# Side-chain changes in a nanobody against a YbjN domain-containing protein

The target was a YbjN domain-containing protein from a Planctomycetota bacterium.

Target sequence: MKFREIVDSIAAACNWQVTEEENGSICIEVPTGDDRTQMVLITDDVDIAEQPIVRYWSVIGPSEGIEFRRCLEENCKLAYGAFALKEEQLVLMDTQLVQDADPMEVGASIGNLAAYADRYERDLFEVDKY

Starting nanobody, numbered sequentially rather than by an antibody scheme: QVKLEESGGGLVQAGGSLRLSCAASGSIDEIHSIGWFRQAPGKEREFVADITRKLGVRYYADSVKGRFTIYRDNYKNTVYLQMNSLKPEDTAVYYCNAWDLDADVDYWGQGTQVTVSS

Co-folded model of the target and the binder:
Amino acid sequence: MKFREIVDSIAAACNWQVTEEENGSICIEVPTGDDRTQMVLITDDVDIAEQPIVRYWSVIGPSEGIEFRRCLEENCKLAYGAFALKEEQLVLMDTQLVQDADPMEVGASIGNLAAYADRYERDLFEVDKY
Amino acid sequence: QVKLEESGGGLVQAGGSLRLSCAASGSIDEIHSIGWFRQAPGKEREFVADITRKLGVRYYADSVKGRFTIYRDNYKNTVYLQMNSLKPEDTAVYYCNAWDLDADVDYWGQGTQVTVSS
């Protein structure tokens, strides 16, 4: 309830499209430049102490053929989120306590995860060089 | 500004192997991928292989798939092309290429000759 109002406020201020899925997950479409968009999914969870958290997810693409060691090395450079493997997909994931969420941190998590994921997606699409 | 220095070319008999090296230096942070093209006399320059800088995704031309392997040393910014089971048709000048995707700019090495005799 309070967290969702933060998301809606930031999305309105940034002109991000927000949709809600049947299971209560929040999907946010973030513009990432050059008419591209990147999706960020927000899901509910609890930590080991049963405190409410959210997880941010952004899909990079299929994980086959990726050097996972490089992903681990990139994790040391990311200011927001980290690479994770979700089934057959390479994703960026971040987590946040719901109780202490503030609008700047929530907006930064969504925006940076989308920007990072979009940049890494380029590795998965071979652009015609000739 | 990016500089590319190739090495490892030479003369080899069919069925043999060579390893090409390309050392990249300069403003490499903006480089999306480093790879290899080749040009035989009287033919157009053609793609051989590349590897993306961030995630290490590898792409190969069909004509070399299964015979050539591209890989890199992350700490030295050096890309290698291991060429196995070489054929006379692989004879060409091999050029290292670095591609800045965002600026759509290619940097090229001077080329190294690979000659495969039958």

All structures and effects on binding were computed predictions, not measurements.

## L101W

L101W, in CDR3, was predicted to diminish binding. The leucine had rested against the target's R122, where a bulky indole may not have fitted. The mutant could not be placed reliably, so its contacts were unknown.

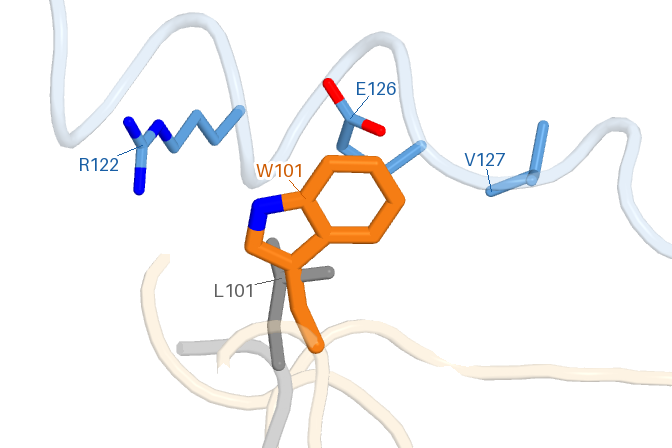
L101W near target R122, E126 and V127, with the old side chain gray, the new one orange and target residues blue. These views use one predicted model apiece and draw its polar contacts as dashes; the description keeps to bonds found in a majority of the models.

## V57K

The CDR2 change V57K also diminished predicted binding. Valine had touched the target's D123. Lysine might have paired with that acid, but no dependable pose emerged, perhaps because the site suited a compact, nonpolar residue.

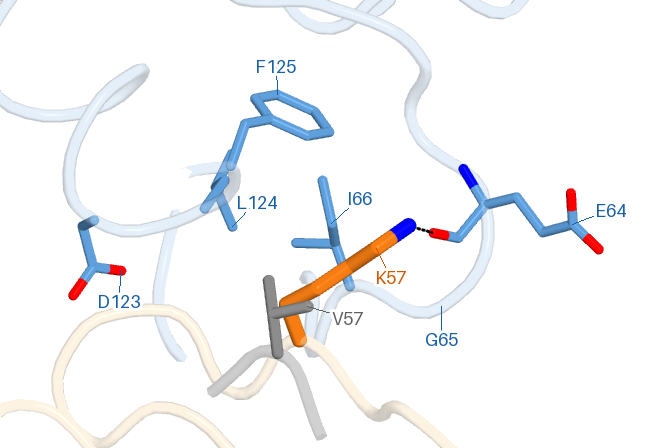
V57K beside target I66, D123, L124 and F125.

## T52K, L55I and V57Y

Together, T52K, L55I and V57Y were predicted to diminish binding. In CDR2, T52 had hydrogen-bonded to the target's D123, V57 had touched it, and L55 had nestled against target F83, Y120 and D123. The mutant's placement was uncertain, and no single change could be blamed.

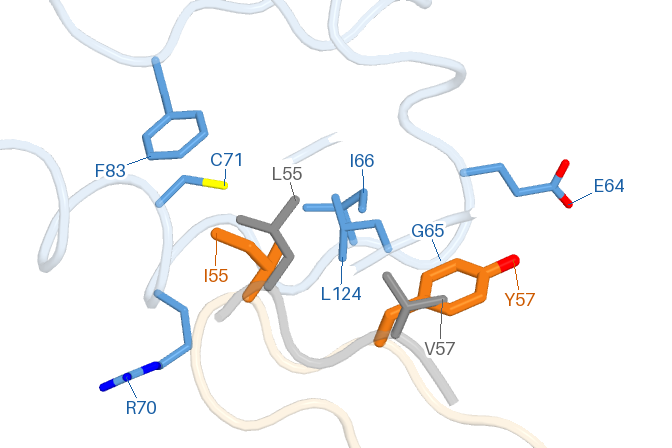
L55I and V57Y among target I66, R70, F83 and L124.

## Y59G

Predicted binding diminished with Y59G. This CDR2 tyrosine had hydrogen-bonded to the backbone of target D123 and L124 and leaned on E126. Glycine had no side chain to reach the target, which may explain why no clear pose was found.

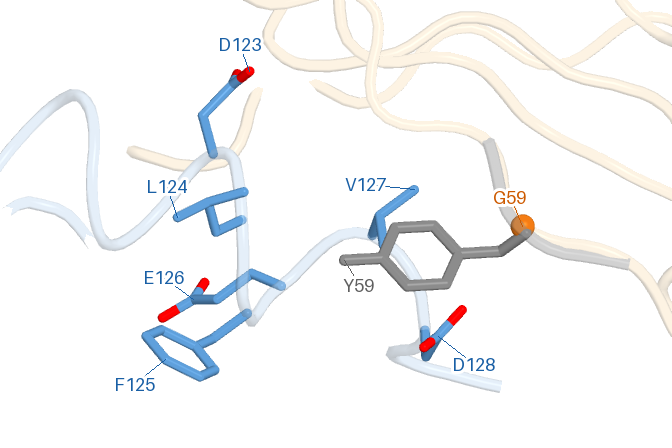
Y59G near target D123, L124 and E126.

## T52Y

T52Y was predicted to diminish binding and left the pose unresolved. Tyrosine kept a hydroxyl, but probably held it too far out to copy threonine's hydrogen bond to the target's D123.

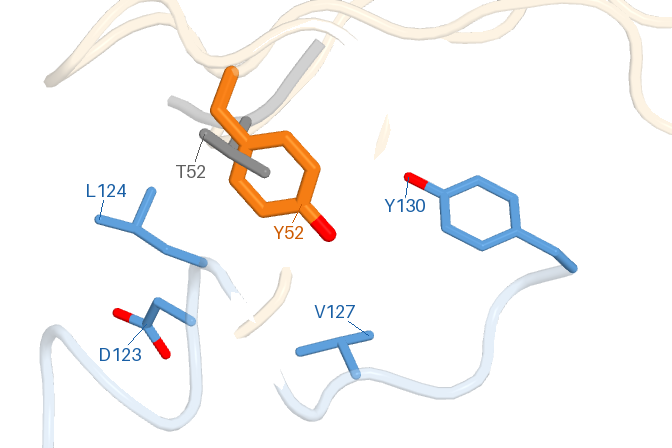
T52Y near target D123, L124 and V127.

## D106H

D106H, in CDR3, was predicted to boost binding, and this mutant replaced the start as the working design. Neither residue touched the target consistently. Elsewhere, the binder's D50 and Y59 settled against target K129 while W99 left it, and Y59 lost its links to target L124 and E126. Removing a negative charge near an acidic target may have helped, but the contacts did not explain the gain.

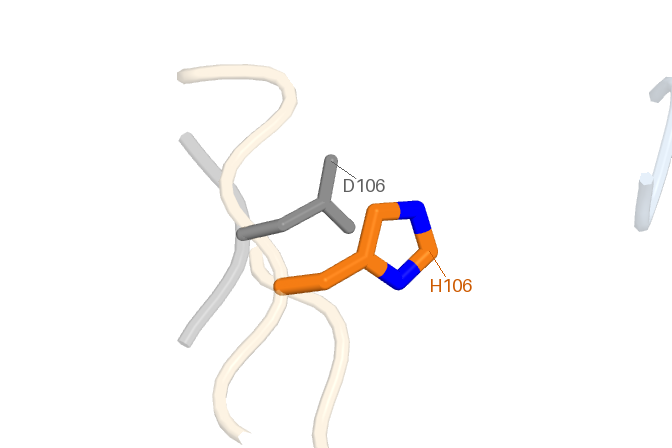
D106H, with no target residue close enough to be drawn.

## W99Y

W99Y left predicted binding essentially unchanged and was not kept. Either CDR3 ring lay against the target's V127, suggesting that the smaller one sufficed. The binder's Y59 moved from target K129 back to L124 and E126, and its L101 regained target R122.

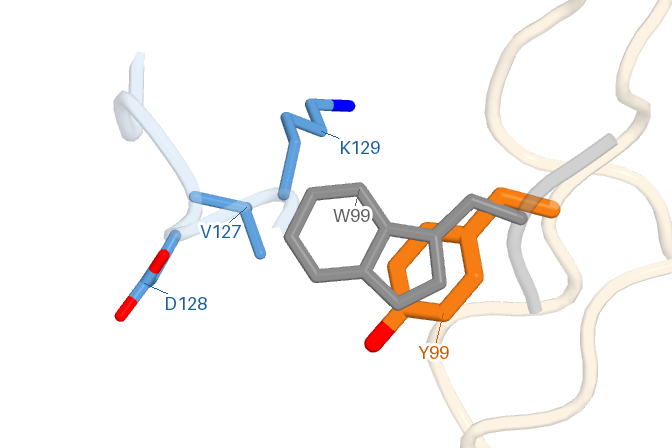
W99Y beside target V127, D128 and K129.

## D50E, G56T and Y59D

The CDR2 combination D50E, G56T and Y59D was predicted to diminish binding sharply. D50 had formed a salt bridge with the target's K129, Y59 had touched that lysine and bonded to the D123 backbone, and G56 had grazed target G65, E67 and D123. Without a trustworthy pose, the cause remained open.

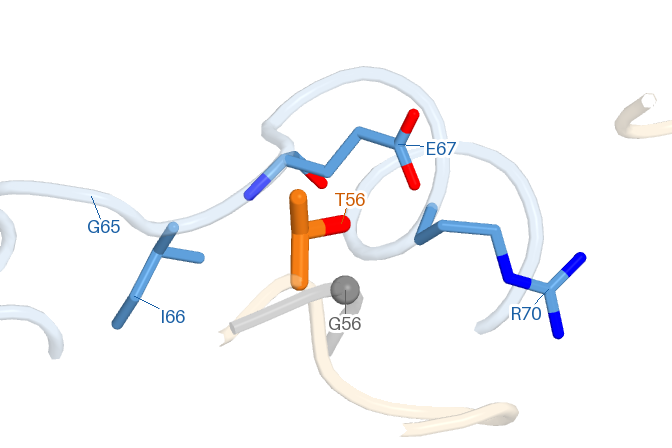
G56T near target G65, I66 and E67, with the mutant laid onto the earlier design's pose.

## G56R

On its own, G56R greatly diminished predicted binding. Arginine could in principle have paired with the target's E67, yet the mutant found no convincing placement. The loop may have needed glycine's small size or backbone freedom.

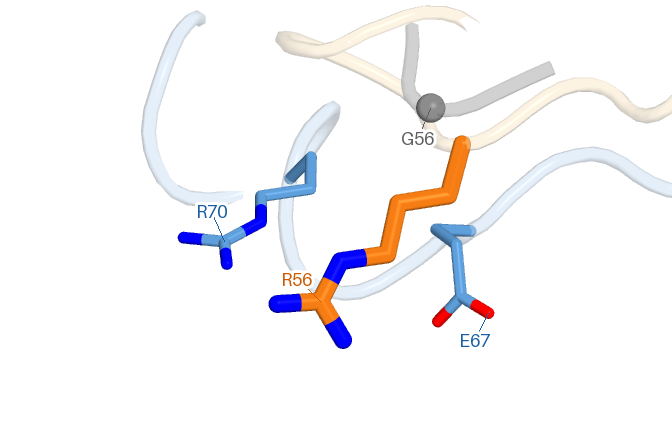
G56R near target E67 and R70.

## D50T, K54R and L55E

With D50T, K54R and L55E, predicted binding diminished steeply and the pose became uncertain. Threonine removed the charge that had paired with target K129, and arginine replaced a CDR2 lysine lying along target Y120. Glutamate put a charge where leucine had met the target's hydrophobic I66 and F83. That seemed a poor match, though it was never tested alone.

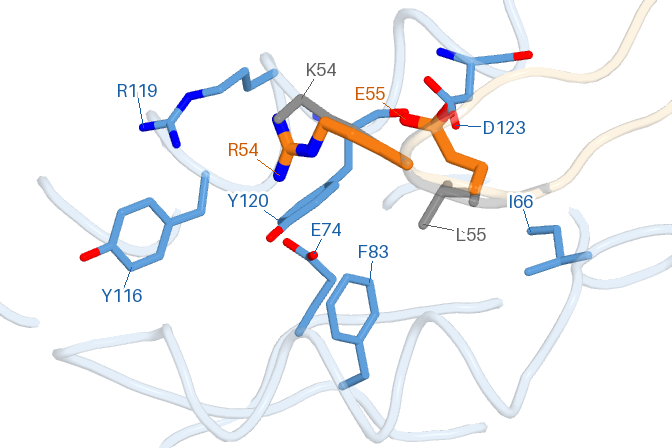
K54R and L55E near target I66, F83, Y120 and D123, with the mutant laid onto the earlier design's pose.

## L55I, G56N and R58T

L55I, G56N and R58T were predicted to diminish binding substantially. They reshaped the hydrophobic tip of CDR2, replaced its flexible glycine and removed the arginine that had formed a salt bridge with target E67. No reliable complex showed which mattered most.

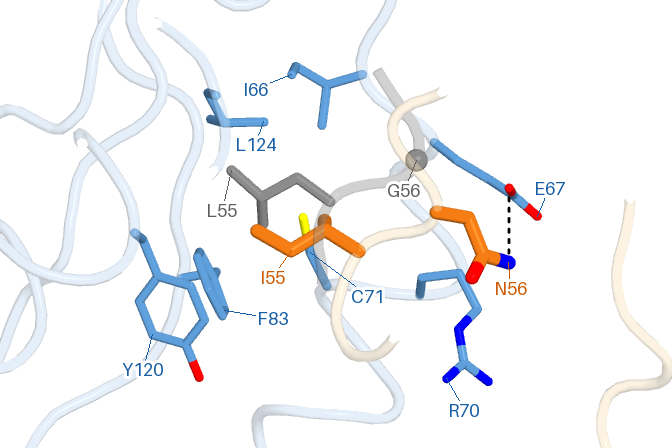
L55I and G56N near target I66, E67, F83 and Y120.

## D50E, L55Y and G56N

The mutant carrying D50E, L55Y and G56N showed diminished predicted binding. It lengthened the acid facing target K129, enlarged the side chain against target F83 and again replaced the glycine. Crowding was plausible, but the pose was too doubtful to confirm it.

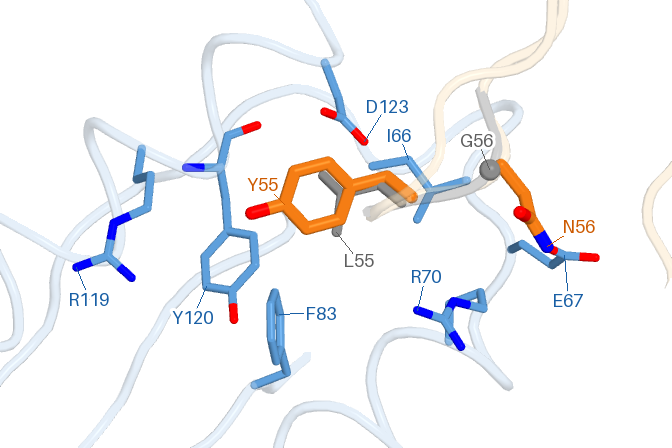
L55Y and G56N near target E67, F83 and Y120, with the mutant laid onto the earlier design's pose.

## R53G, Y59E and W99Y

R53G, Y59E and W99Y together were predicted to boost binding greatly, and all three entered the working design. The pose shifted. E59 formed a salt bridge with the target's K129, replacing tyrosine's uncharged contact, and Y99 lay against that lysine, whereas W99 had touched target V127. Position 53 in CDR2 only skimmed the target before and after. In CDR1, H32 left target R122, hydrogen-bonded to D123 and met V127.

An acid and an aromatic ring suited a lysine's charged tip and nonpolar stem. Still, W99Y alone had been neutral and the other changes were never isolated, so the credit belonged to the set.

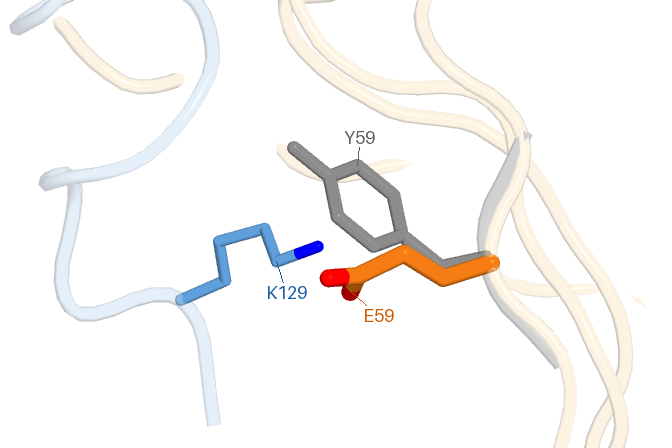
Y59E beside target K129, with the old binder laid onto the new pose.

## L55I

Made alone, L55I was predicted to boost binding and joined the working design. In the shifted pose, leucine had touched target C71, E74, F83, Y120 and L124. Isoleucine traded Y120 for R70 and kept the rest, so its branching may have fitted this pocket better. Its earlier appearances had involved other changes and the previous pose.

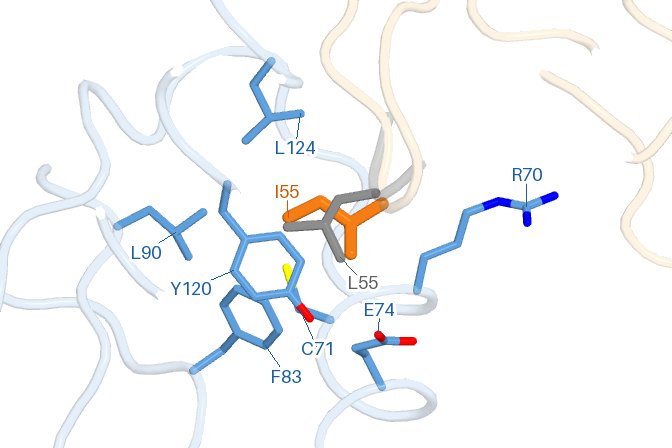
L55I among target R70, C71, E74, F83, Y120 and L124.

## R58W

Predicted binding was diminished by R58W. Tryptophan kept the backbone-to-backbone hydrogen bond with target G65 and spread onto I66 and E67, but lost arginine's side-chain bond to the G65 backbone. The binder's I51 also lost touch with target E67. Extra surface apparently did not repay these losses.

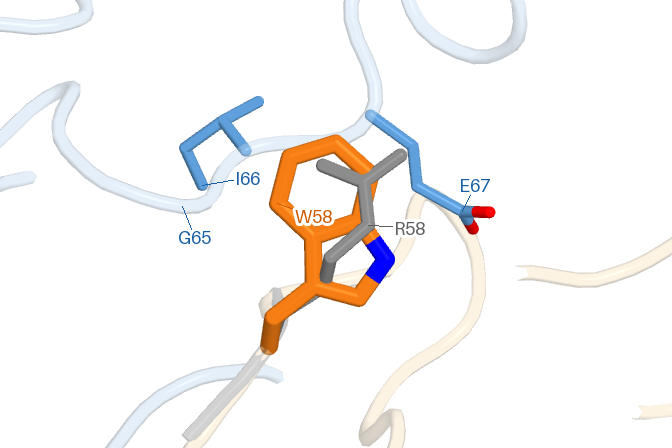
R58W against target G65, I66 and E67.

## H32T

H32T was predicted to diminish binding. Threonine still touched the target's V127 but lost histidine's hydrogen bonds to the side chain and backbone of D123, probably for lack of reach. Despite some new contacts elsewhere, the salt bridge from binder K54 to target E74 also disappeared.

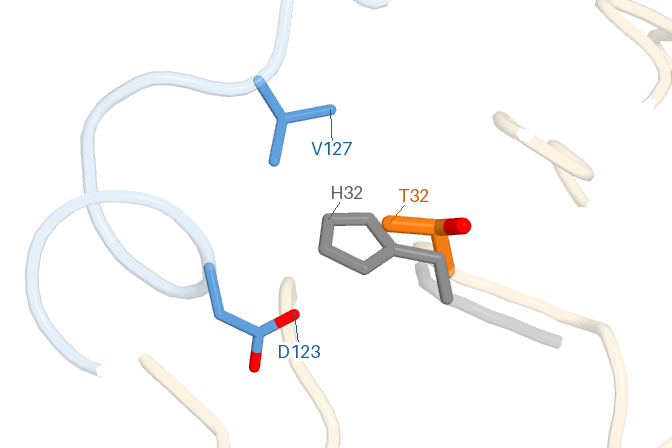
H32T near target D123 and V127.

## D50T, I51L and L101R

Combining D50T, I51L and L101R diminished predicted binding. R101 exchanged leucine's contact with target V127 for a salt bridge to D123 and a hydrogen bond to the R122 backbone. L51, in CDR2, touched target E67 as isoleucine had. T50, however, lost aspartate's salt bridge to target K129 and hydrogen bond to Y130, while binder T52 and H106 lost their bonds to K129. These losses may have outweighed the new pairing, though no change was isolated.

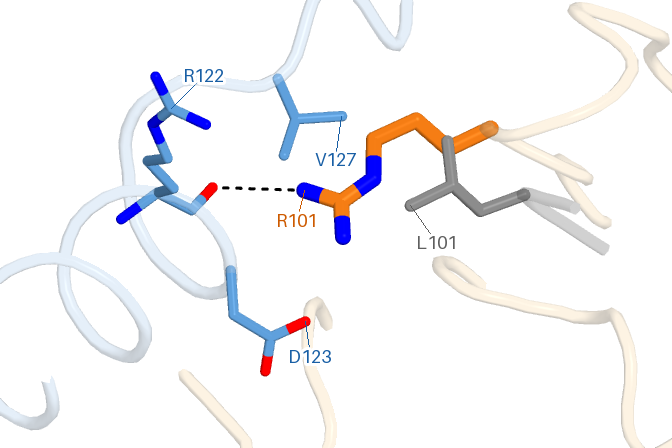
L101R near target R122, D123 and V127.

## The final design

The best design carried R53G, L55I, Y59E, W99Y and D106H. It was predicted to bind far better than the start, with a confidently modelled interface.

Final sequence: QVKLEESGGGLVQAGGSLRLSCAASGSIDEIHSIGWFRQAPGKEREFVADITGKIGVREYADSVKGRFTIYRDNYKNTVYLQMNSLKPEDTAVYYCNAYDLDADVHYWGQGTQVTVSS

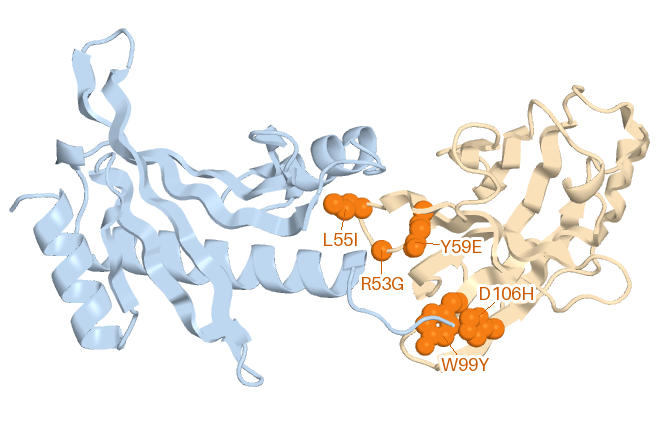
The final complex, with the target pale blue, the binder pale orange and side chains that differ from the start as orange spheres.

## What this target wants

The predictions favored an interface carried mainly by CDR2. Binder acids D50 and E59 paired with the target's K129, supported by a hydrogen bond from T52 and the ring of Y99. Binder F37, F47 and H106 surrounded target Y130, with H106 now also bonding to the K129 backbone.

They also favored compact hydrophobic side chains: binder I55 against target C71, F83 and L124, and binder V57 against target I66, L124 and F125. Binder G56 and R58 bonded to the backbone of target E67 and G65, respectively. The target's acids called for polar partners, with binder H32 at D123, K54 at E74 and the framework's R72 at E67.

The predictions argued against tyrosine at binder position 52, lysine at 57, tryptophan at 58 or 101, and shortening H32. Every mutant that replaced G56 or D50 also fared worse, although D50 was only ever changed in combination.